The binder covered a mostly helical surface on a STAS domain-containing protein from Anaeromyxobacter, where alanines, leucines and an aromatic ring lay among charged side chains. The design was an 89-residue minibinder. All structures and binding effects described here were computed, and none was measured.

Target sequence: MQIDAIRDALDVRVGRTFGASDVRRLQETIEALGPFARLSIDFGAVRQCDDAALARFASLLAWVPGALISVRGLTLHQWRLLTYLGVHPGDEDGAASTANASAS

Starting binder: SKKKLKRLLKKFAKRSKKKRFKFFKRVRGLGGLPALILVALFARVDEKVESGEEITDDELDSIMDSFEDDIDFDEDFDFDELEDLLDAD

This is the structural model for those sequences.
Amino acid sequence: MQIDAIRDALDVRVGRTFGASDVRRLQETIEALGPFARLSIDFGAVRQCDDAALARFASLLAWVPGALISVRGLTLHQWRLLTYLGVHPGDEDGAASTANASAS
Amino acid sequence: SKKKLKRLLKKFAKRSKKKRFKFFKRVRGLGGLPALILVALFARVDEKVESGEEITDDELDSIMDSFEDDIDFDEDFDFDELEDLLDAD
Repeated sequence: MQIDAIRDALDVRVGRTFGASDVRRLQETIEALGPFARLSIDFGAVRQCDDAALARFASLLAWVPGALISVRGLTLHQWRLLTYLGVHPGDEDGAASTANASAS
Repeated sequence: SKKKLKRLLKKFAKRSKKKRFKFFKRVRGLGGLPALILVALFARVDEKVESGEEITDDELDSIMDSFEDDIDFDEDFDFDELEDLLDAD
């Protein structure tokens, strides 16, 4: 997983797998270098995606309130799962949809 | 208490689409990461229901096993509460 933090934008390219350790790295990056106004994450290279990791990702979005969230490369199953988790990512400028962050 | 969860999954799978969707909202409303992981587990079962696939005990076991590293079925959930949420109308 490659993470590029540039000014107030966090650009993430997920590797071949997406698991709990990837979400932990994202959380640590946001805690260390945040806050970010934009989060872009690309799942296009993923071959194995842990559904529980997507749930952890949805929980993580509480740490970027008000950010423009752009998510790409998800399968239909993964998009459907994010919807059930209360996540509605926008792929357009100004179409931001922060997750309905569960109060943890 | 995988047995209690499996029974709950079977009961969930027999509910109408509207009732299954209400259950997702109720579980998500409990808050916290364990609740979100549970939503993901039930969403996997919902996907099979919507596709018309048969839901066998072995399939439910496989689904539960895929989440085993992320949740403790015996400690993270109150199954009586979950069943009440499923039965509510």

In the starting model, the binder's third helix lay along the target, with F21, F24 and R28 reaching in from its second helix and F67 and D70 from its fourth. Every replacement below was made in the binder, and each trial was built on and compared with the incumbent, the best design up to that point.

Trial 1 examined F21L+L33R+A40K, and predicted binding was greatly diminished. Binder F21 had rested against target Y84, L33 against target R56, and A40 against target D51 and L81. The variant could not be placed reliably, so its new contacts were unknown. Arginine beside an arginine might have been repelled, and lysine might have crowded alanine's space, but no single replacement could be blamed.

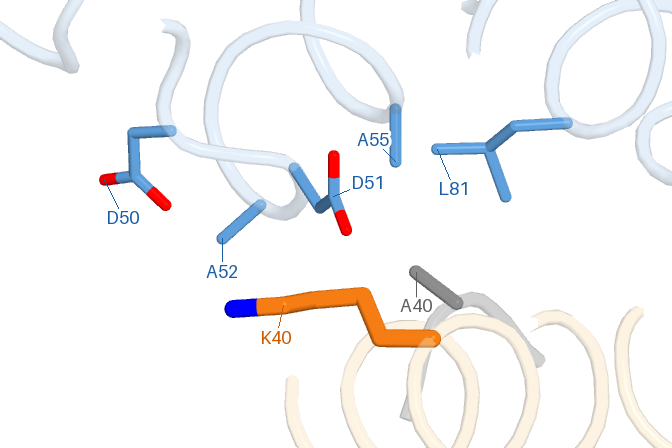
A40K near target D51, A52 and L81, with the old side chain in gray, the new one in orange and target residues in blue. These views use one predicted model apiece and draw its polar contacts as dashes; the text counts only contacts that most of the models share.

In trial 2, the D46Q variant's predicted affinity rose above the incumbent's. The aspartate, in the third helix, had formed a salt bridge with target R80 and a hydrogen bond with target Y84. Glutamine kept only the hydrogen bond. The contacts did not explain the gain, though a neutral amide may have been cheaper to shield from water. D46Q was carried forward.

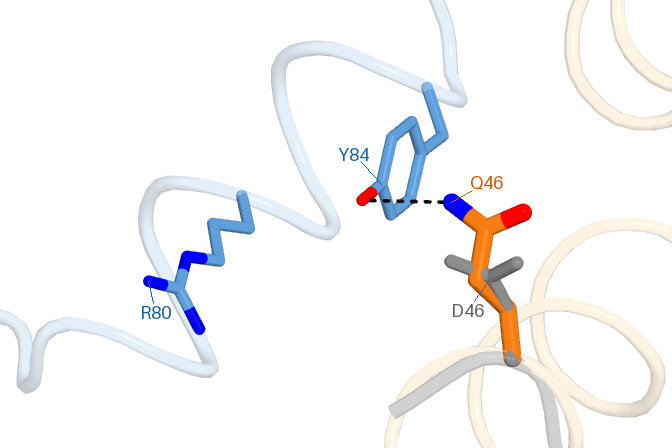
D46Q with target R80 and Y84.

Summary for trial 3, L36Y+L41V+K48I: a predicted improvement. Binder L36 had touched target A58, S59 and L85, and tyrosine extended that coverage to A55, plausibly because a broad ring suits a patch of small side chains. Binder positions 41 and 48 made no lasting target contact before or after. Elsewhere, binder I37 reached target A52, A40 left target L81, and Q46 traded its hydrogen bond for packing against target Y84. All three replacements were kept, with the credit unassigned.

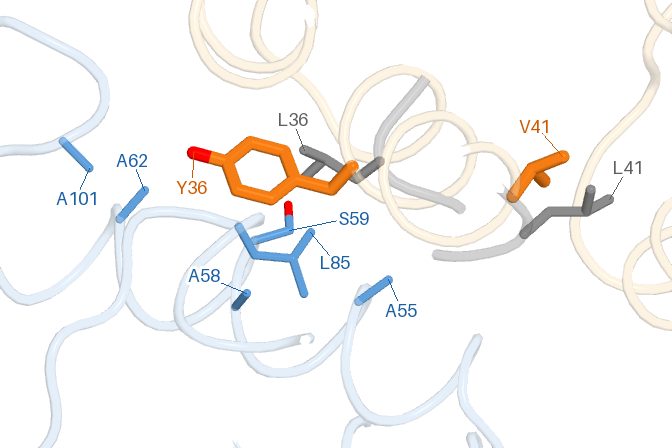
L36Y and L41V, with target A55, A58, S59 and L85.

Trial 4 tested K3R+Y36K+D69G, which diminished modelled binding. Lysine at binder position 36 still reached target A58, S59 and L85 but lost A55, and binder I37 slipped off target A52. A flexible, charged chain was probably a poor substitute for the ring. Binder positions 3 and 69 stayed off the interface, although glycine could also have loosened the fourth helix.

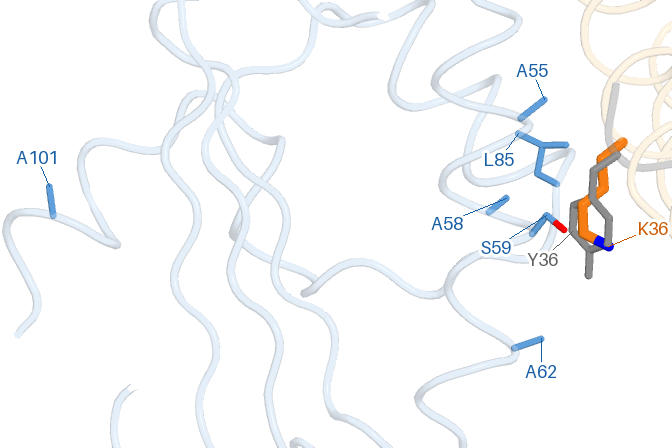
Y36K with target A55, A58, S59 and L85.

The F24Q variant of trial 5 sank below the incumbent in predicted affinity. The binder's phenylalanine had lain against target Y84, which glutamine only grazed. Binder E47 also lost a salt bridge it had by then formed with target R80. New hydrogen bonds elsewhere did not compensate, suggesting that contact between the rings mattered more.

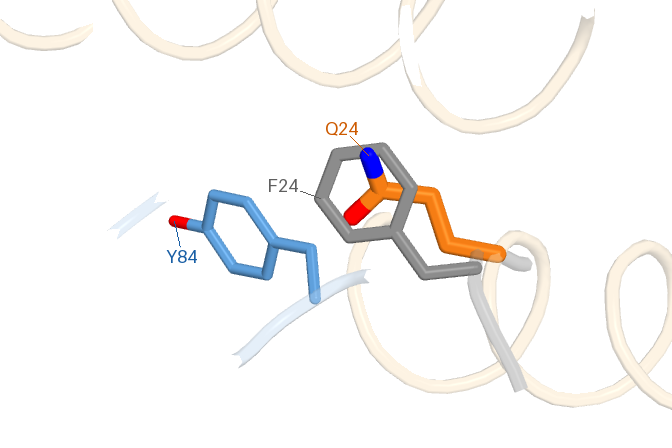
F24Q beside target Y84.

Summary for trial 6, R28Q: a large predicted setback. The binder's arginine had donated a hydrogen bond to the backbone of target Y84 while lying across L85 and G86. Glutamine bonded to the L85 backbone instead and touched only that residue. The target's helix ends here, and arginine's reach and positive charge probably suited the backbone carbonyls exposed at such an end.

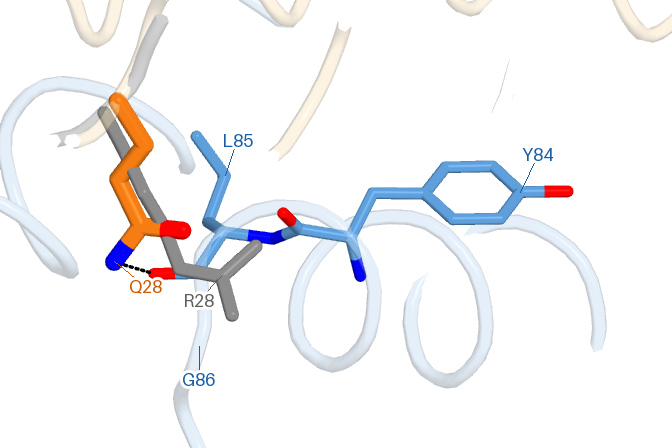
R28Q with target Y84, L85 and G86.

Trial 7 looked at Y36I, and computed binding was weakened. Isoleucine retained target A55, S59 and L85 but lost A58, while the salt bridge from binder E47 to target R80 disappeared. Hydrophobicity alone seemed insufficient, perhaps because a short, branched side chain could not spread across the patch as the ring had.

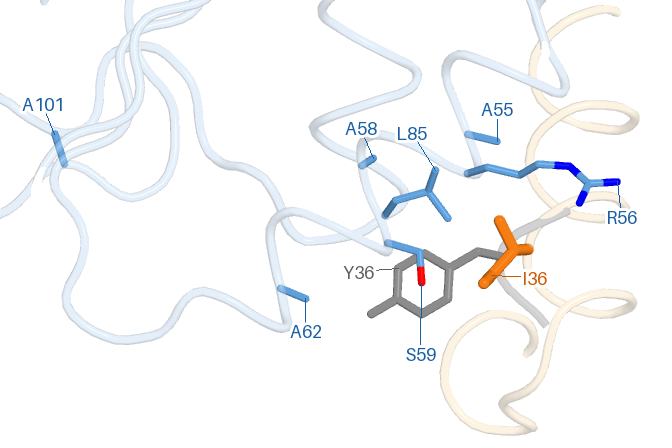
Y36I with target A55, A58, S59 and L85.

In trial 8, the G32S+I37L variant's expected affinity climbed above the incumbent's. Binder G32, in a loop, had brushed target S59, whereas serine made no persistent contact. Leucine at 37 touched target A52 just as isoleucine had, and binder Y36 lost target A55. These contacts offered no explanation, though leucine is generally more comfortable in a helix. Both replacements went forward.

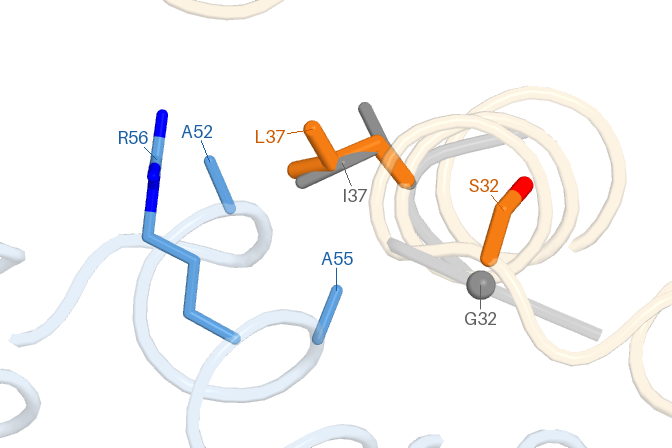
I37L and G32S, with target A52, A55 and R56.

Summary for trial 9, F24Y+R44M: a predicted setback. Tyrosine at 24 still met target Y84, but neighboring binder F21 lost that contact. Binder R44 had only skimmed target D51 and H77 in the incumbent, and methionine settled against D51. Either the added hydroxyl or the loss of positive charge beside an aspartate could have been responsible.

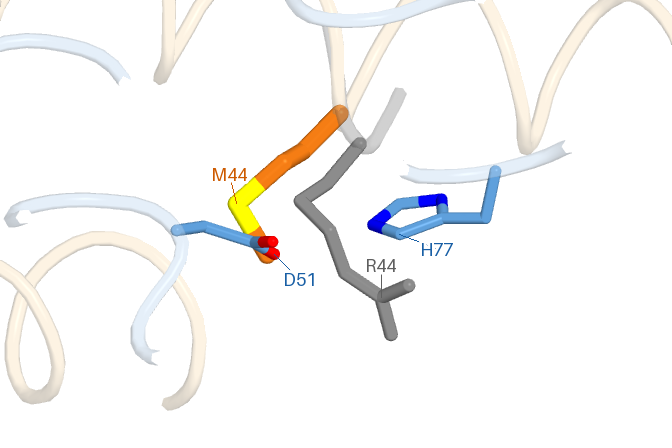
R44M with target D51 and H77.

Trial 10 examined Y36L, and predicted binding was sharply diminished. Restoring the original leucine kept contact with target S59 and L85 but gave up A58. This isolated the tyrosine's value in the current design and suggested that it had contributed in trial 3. Since lysine had reached A58 and also fared worse, the ring's broad shape probably mattered more than that particular contact.

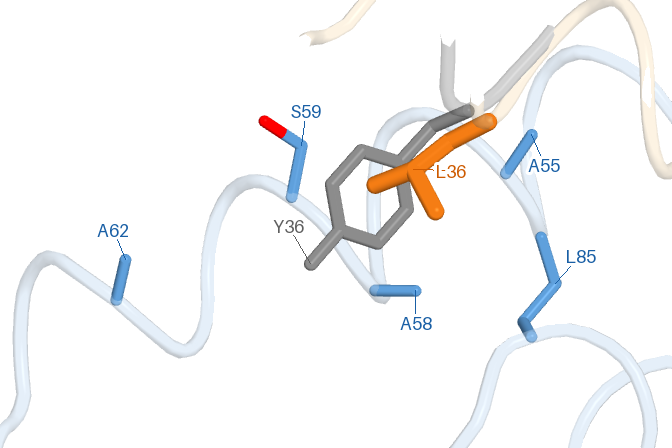
Y36L with target A58, S59 and L85.

The F24W variant of trial 11 fell far below the incumbent in predicted affinity. Tryptophan still touched target Y84, but binder Q46 lost its packing there, and binder E47 lost both its hydrogen bond to Y84 and its salt bridge with target R80. The bulkier ring may have disturbed the arrangement around Y84. Together with the glutamine result, this suggested a site sized for phenylalanine.

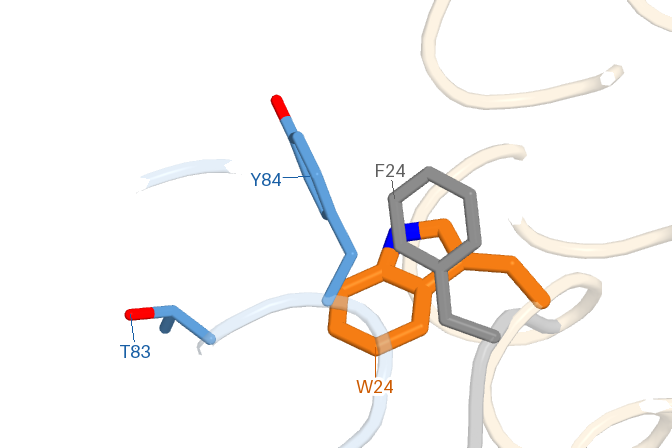
F24W with target T83 and Y84.

Summary for trial 12, E47D+I71V: a neutral change in the predictions. Binder E47 had paired with target R80 while touching and hydrogen bonding to Y84. The shorter aspartate kept just the salt bridge, and binder loop position 71 remained off the interface. The lost Y84 contacts appeared dispensable, and the incumbent stayed.

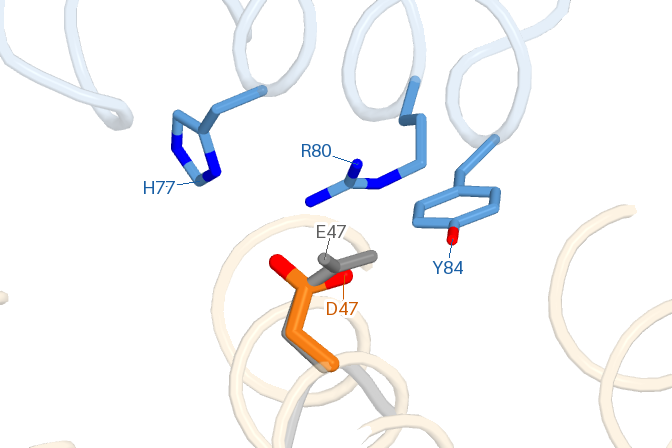
E47D with target H77, R80 and Y84.

Trial 13 tested E47D+E59S, and modelled binding was essentially unaffected. This time the aspartate hydrogen bonded to target H77 in place of the glutamate's contacts with R80 and Y84. Binder position 59 had no regular target partner in either form. The acid at 47 seemed able to switch between polar neighbors at little cost.

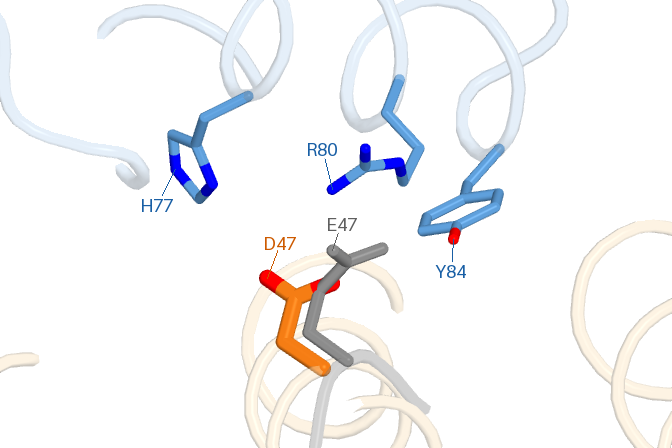
E47D among target H77, R80 and Y84.

In trial 14, the P34A+D65E+D87N variant's predicted affinity stayed about level with the incumbent's. These binder positions, in the third, fourth and fifth helices, had no sustained contact with the target before or after, which fitted the result.

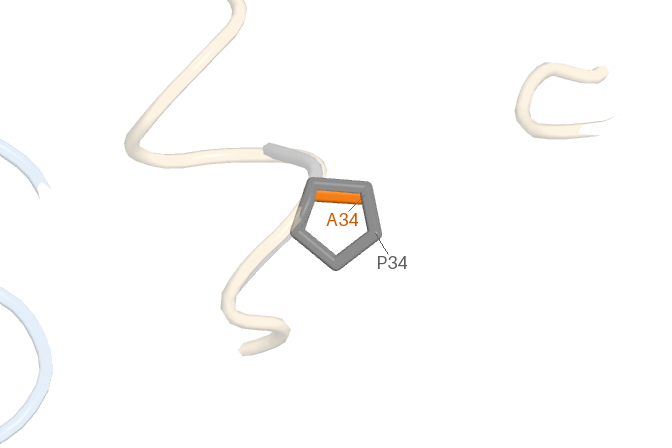
P34A, with no target residue close enough to be drawn.

Summary for trial 15, R28M+Y36L: a large predicted setback. The model found no dependable binding arrangement. Methionine could not supply the arginine's hydrogen bond to the target Y84 backbone, and leucine removed the ring covering target A58, S59 and L85. Y36L had already been costly alone, so methionine's own share was unknown.

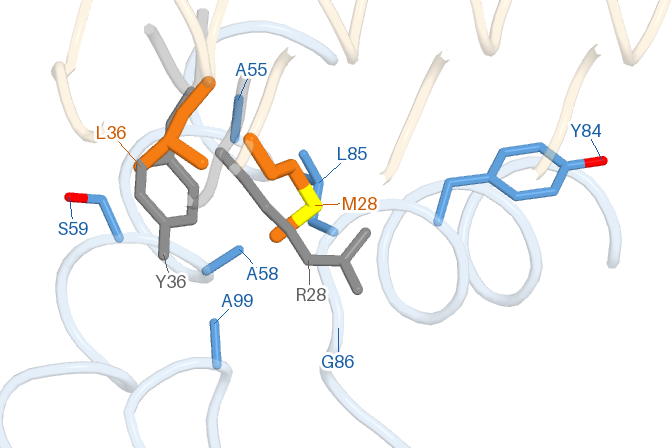
R28M and Y36L, with target A58, S59, Y84, L85 and G86.

Trial 16 looked at L37D+F67L, and computed binding was greatly weakened. Binder L37 had touched target A52, and F67 had covered target D51 and A52. The variant's placement was too uncertain to read new contacts. An acid beside that alanine and near target D51 was a plausible problem, but so was losing the phenyl ring.

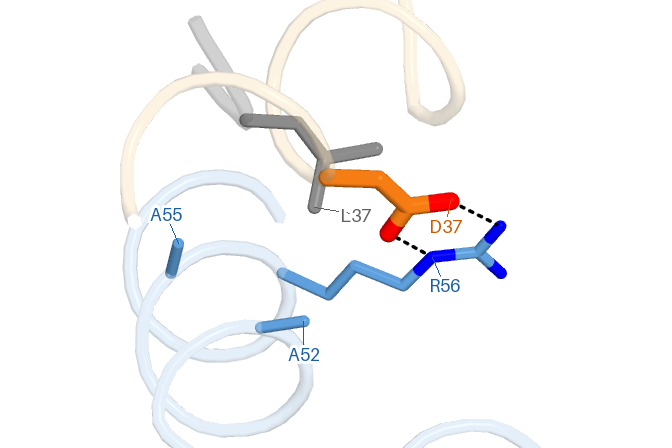
L37D with target A52, A55 and R56.

The E47D variant of trial 17 remained about level with the incumbent in expected affinity. Aspartate held the salt bridge with target R80 and gave up the glutamate's contacts with target Y84. With no accompanying replacement, this indicated that either length of acid would serve. The incumbent kept its glutamate.

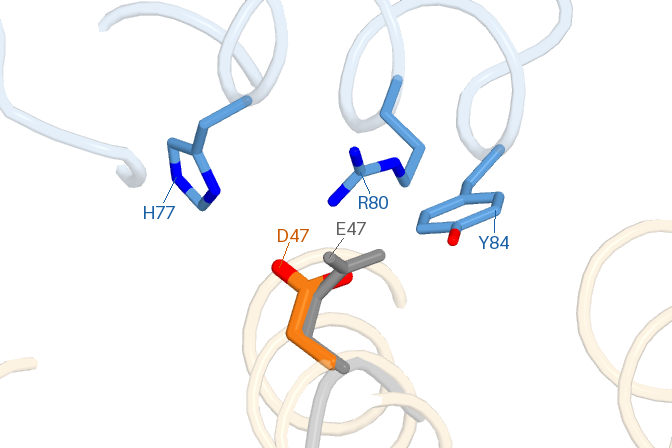
E47D shown with target H77, R80 and Y84.

Summary for trial 18, L33Y+A43Y: a large predicted setback. Binder L33 had lain against target R56, and tyrosine added a hydrogen bond there and contact with S59. Binder A43 had touched only target Y84, whereas tyrosine also reached H77, R80 and L81 and bonded to the H77 backbone. Meanwhile binder Q46 lost its packing against Y84, and E47 lost its bonds to R80 and Y84. The added bulk may have disrupted the existing fit, though the two tyrosines were not tested separately.

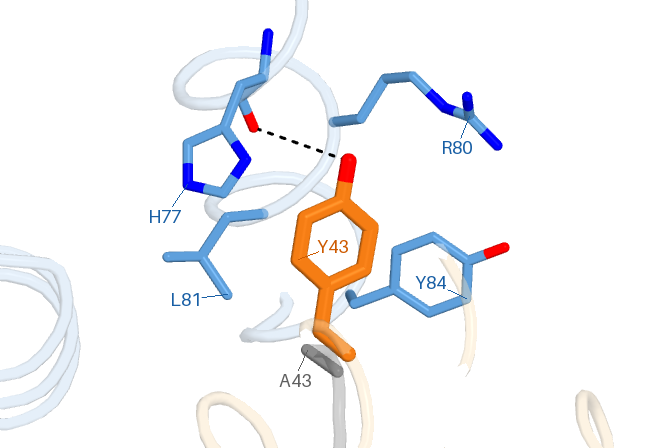
A43Y with target H77, R80, L81 and Y84.

The best design overall came from trial 8 and carried G32S+Y36 as its changes at the start of the third helix and the loop before it, along with four others; in full, G32S+L36Y+I37L+L41V+D46Q+K48I. It was predicted to bind far better than the starting design, with a confidently modelled interface.

Final binder: SKKKLKRLLKKFAKRSKKKRFKFFKRVRGLGSLPAYLLVAVFARVQEIVESGEEITDDELDSIMDSFEDDIDFDEDFDFDELEDLLDAD

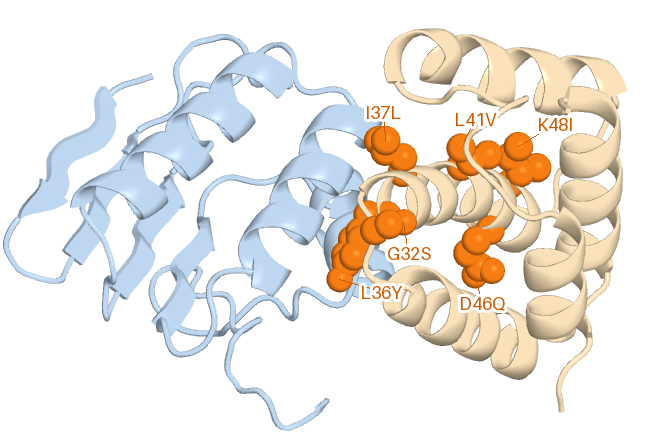
The whole final complex, with the target in pale blue, the binder in pale orange and side chains that differ from the start as orange spheres.

For this target, the predictions favored surrounding its Y84 with binder F21, F24, V39, A43, Q46 and E47. Phenylalanine was preferred at 24, glutamine over aspartate at 46, and either acid served at 47 near target R80. They also favored arginine at binder position 28, bonding to the target backbone at the helix end, and tyrosine at 36, covering target A58, S59 and L85. On the other side of the interface, binder L37 and F67 covered target A52, while L33 and D70 met target R56, though none was tested alone.

The clearest things to avoid, by these predictions, were a polar or oversized side chain at binder position 24, glutamine at 28, and an aliphatic side chain at 36. Combinations that put charges at 33 and 40, an acid at 37, or tyrosines at 33 and 43 also fared poorly, even when, as with the tyrosines, they added contacts.